Fitting a minibinder to a Paenibacillus phosphotransferase

Our target is a phosphotransferase enzyme family protein from Paenibacillus tianmuensis, or possibly one domain of it. The site is mostly helical, with hydrophobic side chains interspersed with a few polar ones, and some loop residues complete it.

Here is the target: MLGLHQLSVEELEPALLKTYDFTPYFYPGIEEHQDILAELLLLVTSSKLKQNKLIHGDFNLGNILDNQGKYTIIDWTNAQLGDARYDLAWSSFLIHIYNGEMLASAFRNAYLAHREFETEEMLRFEAIACLRWLLFHRTADVPRTETTIQRVNDIIIGNKYLNTTLMLV

And here is our starting minibinder, 84 residues long: HTEEERREALRELFDALREFLEEKLEENGKLSPQDIFTAAIILYYAFDILSEDGDVDEDLIEMFSELASIVADANEELLDELAN

Here is the predicted structure of the unmutated complex.
Amino acid sequence: MLGLHQLSVEELEPALLKTYDFTPYFYPGIEEHQDILAELLLLVTSSKLKQNKLIHGDFNLGNILDNQGKYTIIDWTNAQLGDARYDLAWSSFLIHIYNGEMLASAFRNAYLAHREFETEEMLRFEAIACLRWLLFHRTADVPRTETTIQRVNDIIIGNKYLNTTLMLV
Amino acid sequence: HTEEERREALRELFDALREFLEEKLEENGKLSPQDIFTAAIILYYAFDILSEDGDVDEDLIEMFSELASIVADANEELLDELAN
């Protein structure tokens, strides 16, 4: 029925896959938001980002919501080399704040059962993902409700790598 | 994590996703763009996980295929609505 294939960058020719500069790629316009930038730079440096795993990298609520009345299918063909920890943290963050902890926890548990990451690394990448969403919250019309805002603030309070001055009112 | 623990975690994820999709369909009669986006993220990573294992449980493949079909049909319906 299905061909099972182990996807590993180690077996691919590196020249065929793209890399990117993390901060300008995921945080366009961040230079106008120095409070977010200052926290991001500390986290990115301490996390020692890798570009050694095939990731989607392009899960982006802006692609769905920037075109009022038009919706974009997630493009699975734009795979690139990136950090799997960031990819997991961003996806888990979005599921959490929009759909709740139960589905996000099930998602995270299934992934971590296959690719173990240290708890402190996951906290740092959660913070990195949260900073990205906070930037989008300031610069774009992302979907949000009072429940979404409460969940973002709960993450900020609960993550020691996030400054509580970033909490949303 | 043992192989059995990894399979059970993936099964729990598919059960949680199915419950999520069923709840949204009961409430609204269709999946919203947000629901489709959430499900697509989850299924993308589930596919990556399934592709890494050499001996994949056929029941897990069937669960994945069923959920993927539900999401694909919903996405097609959304695109048809946007085209009109």

Every structure and binding outcome we discuss is computed, and none is measured.

At the outset, binder helix 1 lies along the target from N99 to H114. Helix 2 meets much of that stretch too, along with target F59, I64, W76, S91 and I95, while helix 3 touches the target loop around Y71. Each round mutates the running best, and only improvements are carried forward.

Round 1. The D35Q and Y45F variant is compared with the running best, our starting design, and its predicted binding is judged better. Both positions are in helix 2. Binder Y45 hydrogen bonds to target S91 and rests against F107 and Y111. Phenylalanine gives up that bond, keeps those neighbours and adds target F59 and D87. Binder position 35 has no consistent contact either way. A plain aromatic ring may suit this largely hydrophobic spot, though we cannot divide the credit. Both mutations stay.

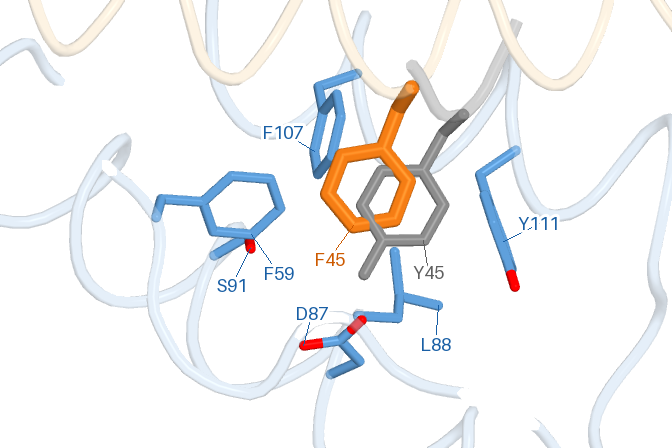
Y45F among target F59, D87, S91, F107 and Y111, with the old side chain gray, the new one orange and target residues blue. In every panel, a dashed line is a polar contact in that particular model; the text counts only contacts that most of the models share.

Round 2. With L13M and E52D, binding is expected to stay about level with the running best. In helix 1, methionine covers the same target A106, F107 and A110 as leucine. In helix 2, aspartate preserves the salt bridge to target R115. Similar chemistry apparently does similar work, and neither mutation is kept.

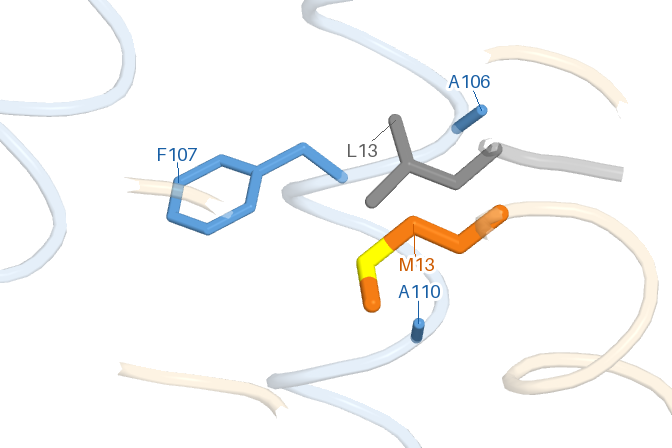
L13M beside target A106, F107 and A110.

Round 3. As for F45M and I49A, the binder ends up binding worse in the prediction. Of the ring's former partners, binder M45 retains only target F107, and it reaches toward target M1 and L2 instead. One turn along helix 2, A49 still touches target H114. Binder L10 and I41 pick up contacts, but these probably cannot make up for the hydrophobic bulk removed. The running best stands.

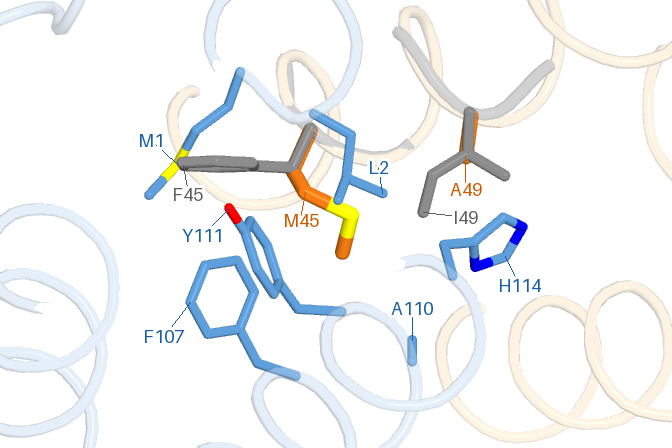
F45M and I49A, with the old binder laid onto the new pose, near target M1, L2, F107, Y111 and H114.

Round 4. One would expect the A9F and E52K variant to bind more weakly than the running best. In helix 1, the new ring extends alanine's contact with target A110 to N109 and A113, and the binder shifts. Binder K52 touches target Q6 and hydrogen bonds to the H114 backbone, but it puts a positive charge near target R115, where glutamate makes a salt bridge. Repulsion is a plausible cause, and the added bulk may contribute. We keep neither mutation.

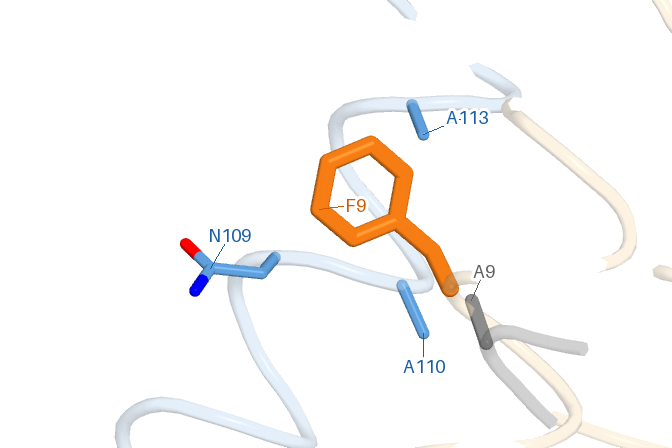
A9F beside target N109, A110 and A113.

Round 5. Per the model, H1S with Q34M probably boosts affinity for the target. At the binder's N terminus, serine exchanges histidine's hydrogen bond to target E116 for one to the backbone of A113. Early in helix 2, Q34 has no dependable partner in the running best, whereas methionine reaches target I64, Y98 and P143. A flexible, nonpolar chain seems well matched to that patch, but either change could be responsible. Both go forward.

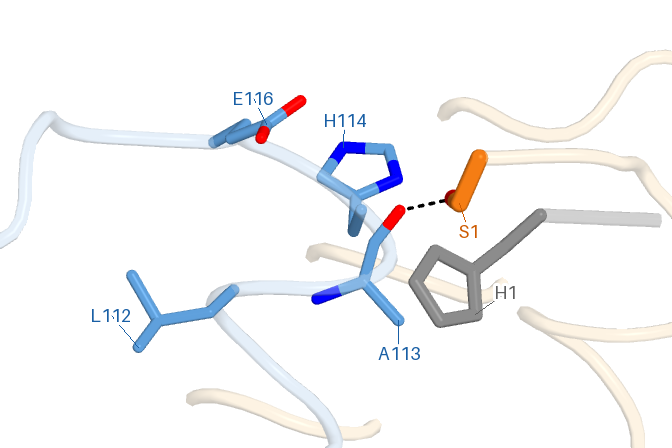
H1S near target L112, A113, H114 and E116.

Round 6. Consider F20Y and D48Q. Relative to the running best, modelled affinity is essentially neither raised nor lowered. In helix 1, tyrosine keeps the ring against target N99 and L103 and adds a hydrogen bond to N99. Position 48, in helix 2, only grazes the target's N-terminal residues before and after. Binder L17 and I42 also gain contacts, so extra contacts do not guarantee a benefit. Perhaps the new bond merely replaces one to water. The running best is unchanged.

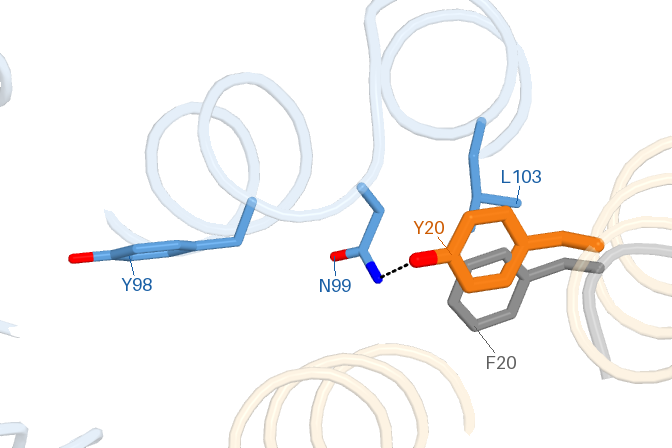
F20Y beside target Y98, N99 and L103.

Round 7. The L13F variant is weighed against the running best, and its computed binding is judged far worse. Leucine in helix 1 nestles against target A106, F107 and A110. With phenylalanine, the binder cannot be placed reliably, so we have no new contacts to read. Since methionine appears tolerated here, the likely problem is the width and rigidity of the ring against the target helix. Leucine stays.

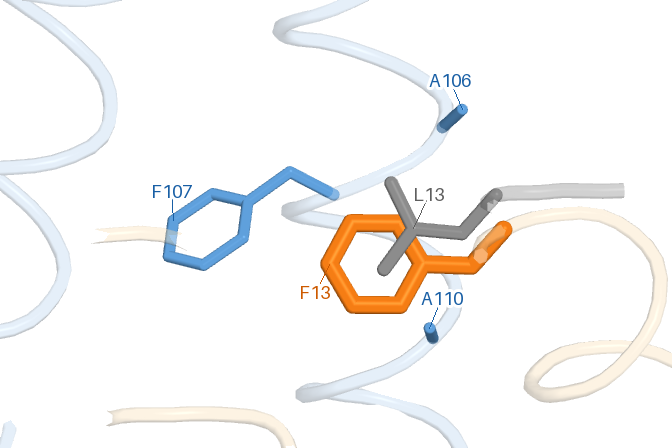
L13F with target A106, F107 and A110.

Round 8. Once T38N is introduced, binding is expected to increase relative to the running best. Threonine in helix 2 touches target I95 and hydrogen bonds to N99. Asparagine does both and also bonds to the backbone of target L94, as suits an amide that can donate and accept at once. The binder resettles, bringing its A16 and L17 onto target L103 and letting its Q35 bond to the target Y98 backbone, while its F37 and F45 lose some contacts. This lone mutation earns the credit, probably through the wider hydrogen bond network, and we carry it forward.

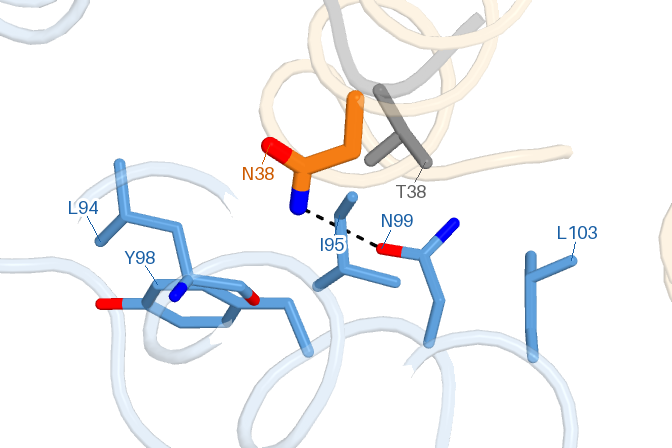
T38N among target L94, I95, Y98, N99 and L103.

Round 9. As for L67I, the binder ends up with weaker predicted binding. Neither side chain at this helix 3 position makes lasting contact with the target, so the contacts do not explain the result. Isoleucine branches closer to the backbone and might disturb the binder's own fold. We retain leucine.

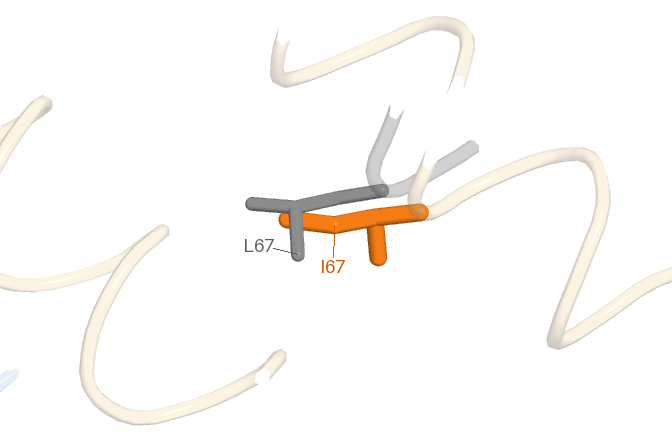
L67I, with no target residue close enough to be drawn.

Round 10. One would expect the P33K and I42N variant to bind far more weakly than the running best. Both sit in helix 2, where P33 has no regular target partner and I42 lies against target I95, L103 and F107. The variant yields no trustworthy arrangement of the complex. Burying a polar amide in that hydrophobic patch is probably costly, although losing the proline may matter too. Both mutations are dropped.

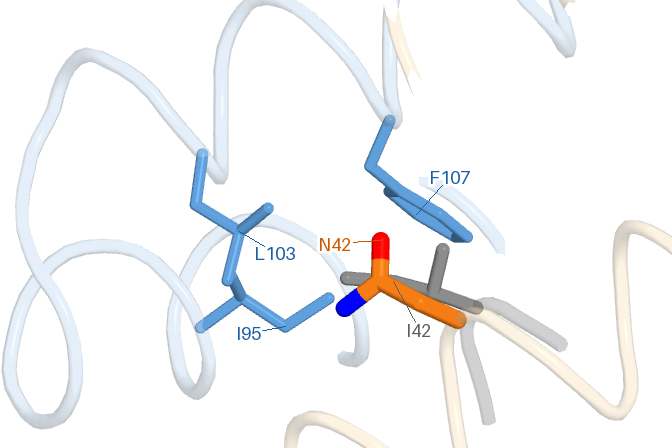
I42N with target I95, L103 and F107.

Round 11. Per the model, L10W with F45W probably lowers affinity, and by a large margin. In helix 1, L10 has no persistent contact, while tryptophan meets target A110 and hydrogen bonds to H114. Binder W45 keeps target F107 and Y111, trades L2 and A110 for H5, D87 and L88, and bonds to S91. Meanwhile, binder S1, A16 and Q35 lose interactions. These large rings may make their local contacts at the expense of the overall fit. Neither is kept.

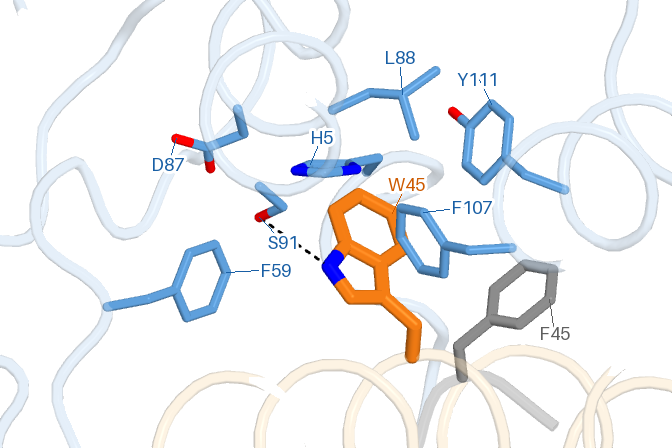
F45W among target H5, D87, L88, S91, F107 and Y111.

Round 12. Consider M34L and Q35I. Relative to the running best, predicted affinity is greatly lowered. Binder L34 still touches target Y98 and P143 but misses L61 and L94, which the longer methionine reaches. Binder I35 forfeits glutamine's hydrogen bonds to target Y98 and N99 and finds no stable replacement. The binder also moves, and its A16 leaves target L103. Lost reach and lost polar anchoring could both contribute, and the running best holds.

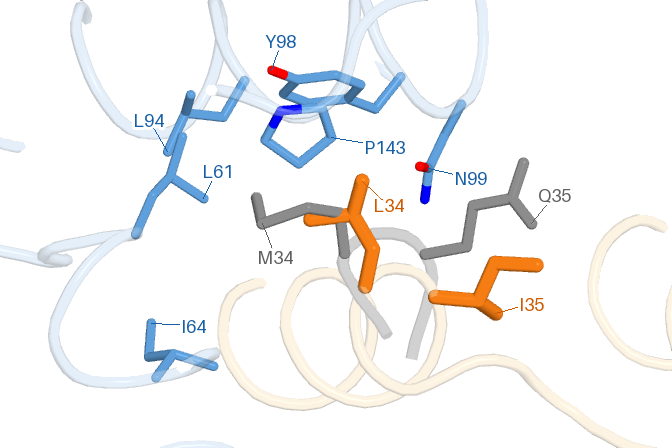
M34L and Q35I near target L61, I64, L94, Y98, N99 and P143.

Round 13. The A16V and Q35R variant is set against the running best, and its modelled binding is judged worse. In helix 1, valine adds target M102 and A106 to alanine's contact with L103. Binder R35, however, only brushes target N99, without the hydrogen bonds made by Q35, and the binder shifts. As in the previous round, losing that glutamine accompanies a setback, though neither round isolates it. We leave both mutations behind.

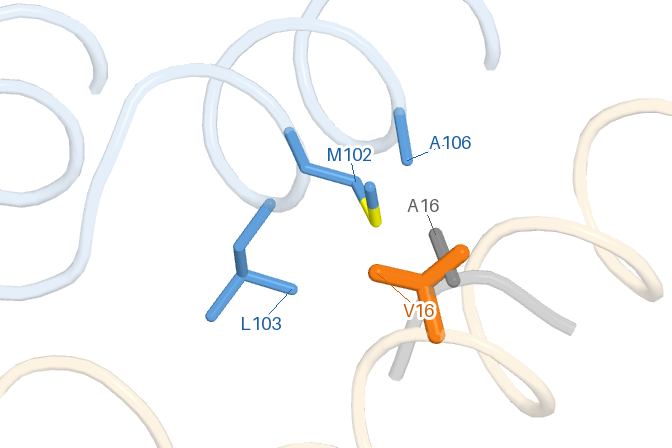
A16V beside target M102, L103 and A106.

Round 14. With A39L and A40G in helix 2, binding is expected to increase relative to the running best. Binder A39 skims target N99, and leucine only lightly touches N99 and L103. Binder position 40 has no sustained contact in either form. The pose adjusts so that binder Q35 leans on target Y98, while binder N38 loses its packing against target N99 but keeps the hydrogen bond. Direct contacts explain little, so the benefit may come from how the helix sits. Both mutations are adopted.

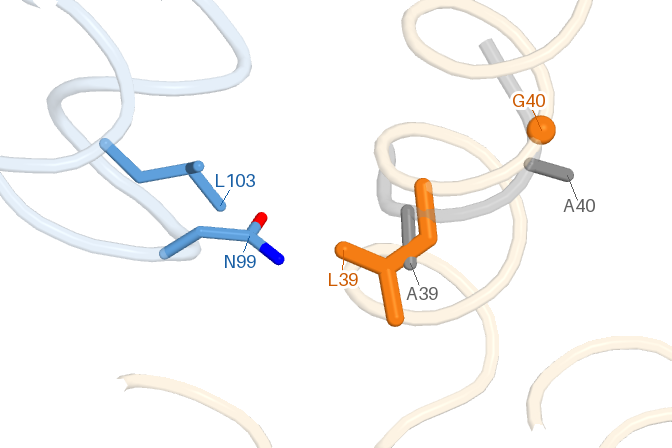
A39L and A40G near target N99 and L103.

Round 15. As for N38H, the binder ends up binding far worse in the model. Histidine still touches target L94 and I95, bonds to N99 and adds contact with Y98, but asparagine's bond to the L94 backbone disappears. As the binder shifts, its Q35 lets go of target Y98 and its A16 leaves target L103. New salt bridges from binder D48 and E52 to target R115 do not compensate. The ring probably cannot reproduce the compact amide's geometry, and asparagine stays.

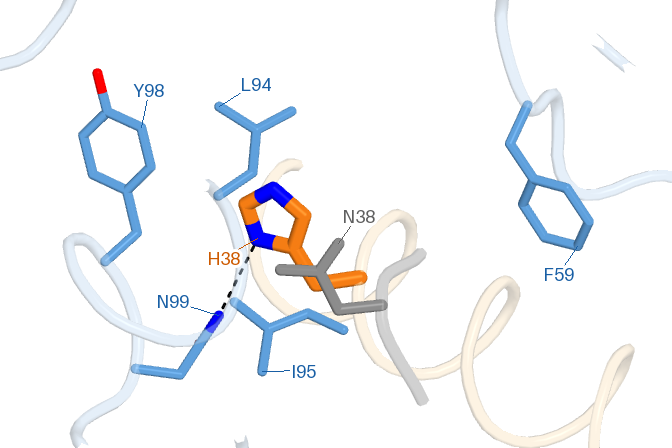
N38H among target F59, L94, I95, Y98 and N99.

The best design overall comes from round 14. It carries H1S, Q34M, D35Q, T38N, A39L, A40G and Y45F, has a confidently modelled interface, and is predicted to bind far better than the start.

Here is its sequence: STEEERREALRELFDALREFLEEKLEENGKLSPMQIFNLGIILYFAFDILSEDGDVDEDLIEMFSELASIVADANEELLDELAN

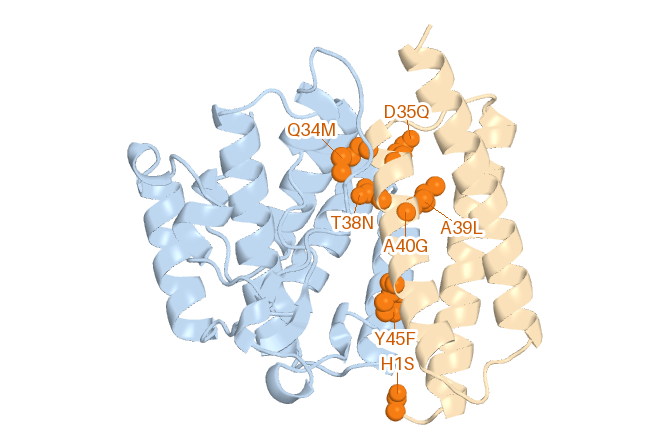
The whole final complex, with the target pale blue, the binder pale orange and side chains that differ from the start as orange spheres.

So what does this target want? The predictions favor a hydrophobic face of well-fitted side chains: binder L13 against target A106, F107 and A110, binder I42 against target I95, L103 and F107, and binder F45 against target F107, A110 and Y111. They also favor designs with a flexible methionine at binder position 34, reaching target L61, I64, L94 and Y98.

Beside that face, they favor amides that bond to the target's backbone, with binder N38 reaching target L94 and binder Q35 reaching target Y98. The evidence is clearest for N38. Binder S1, M34, Q35, L39, G40 and F45 all arrive in pairs, so their individual worth is less certain.

The predictions disfavor phenylalanine at binder position 13, histidine at 38 and isoleucine at 67. More tentatively, they argue against a polar residue at 42, methionine or tryptophan at 45, replacing the glutamine at 35, and a positive charge at 52, close to target R115.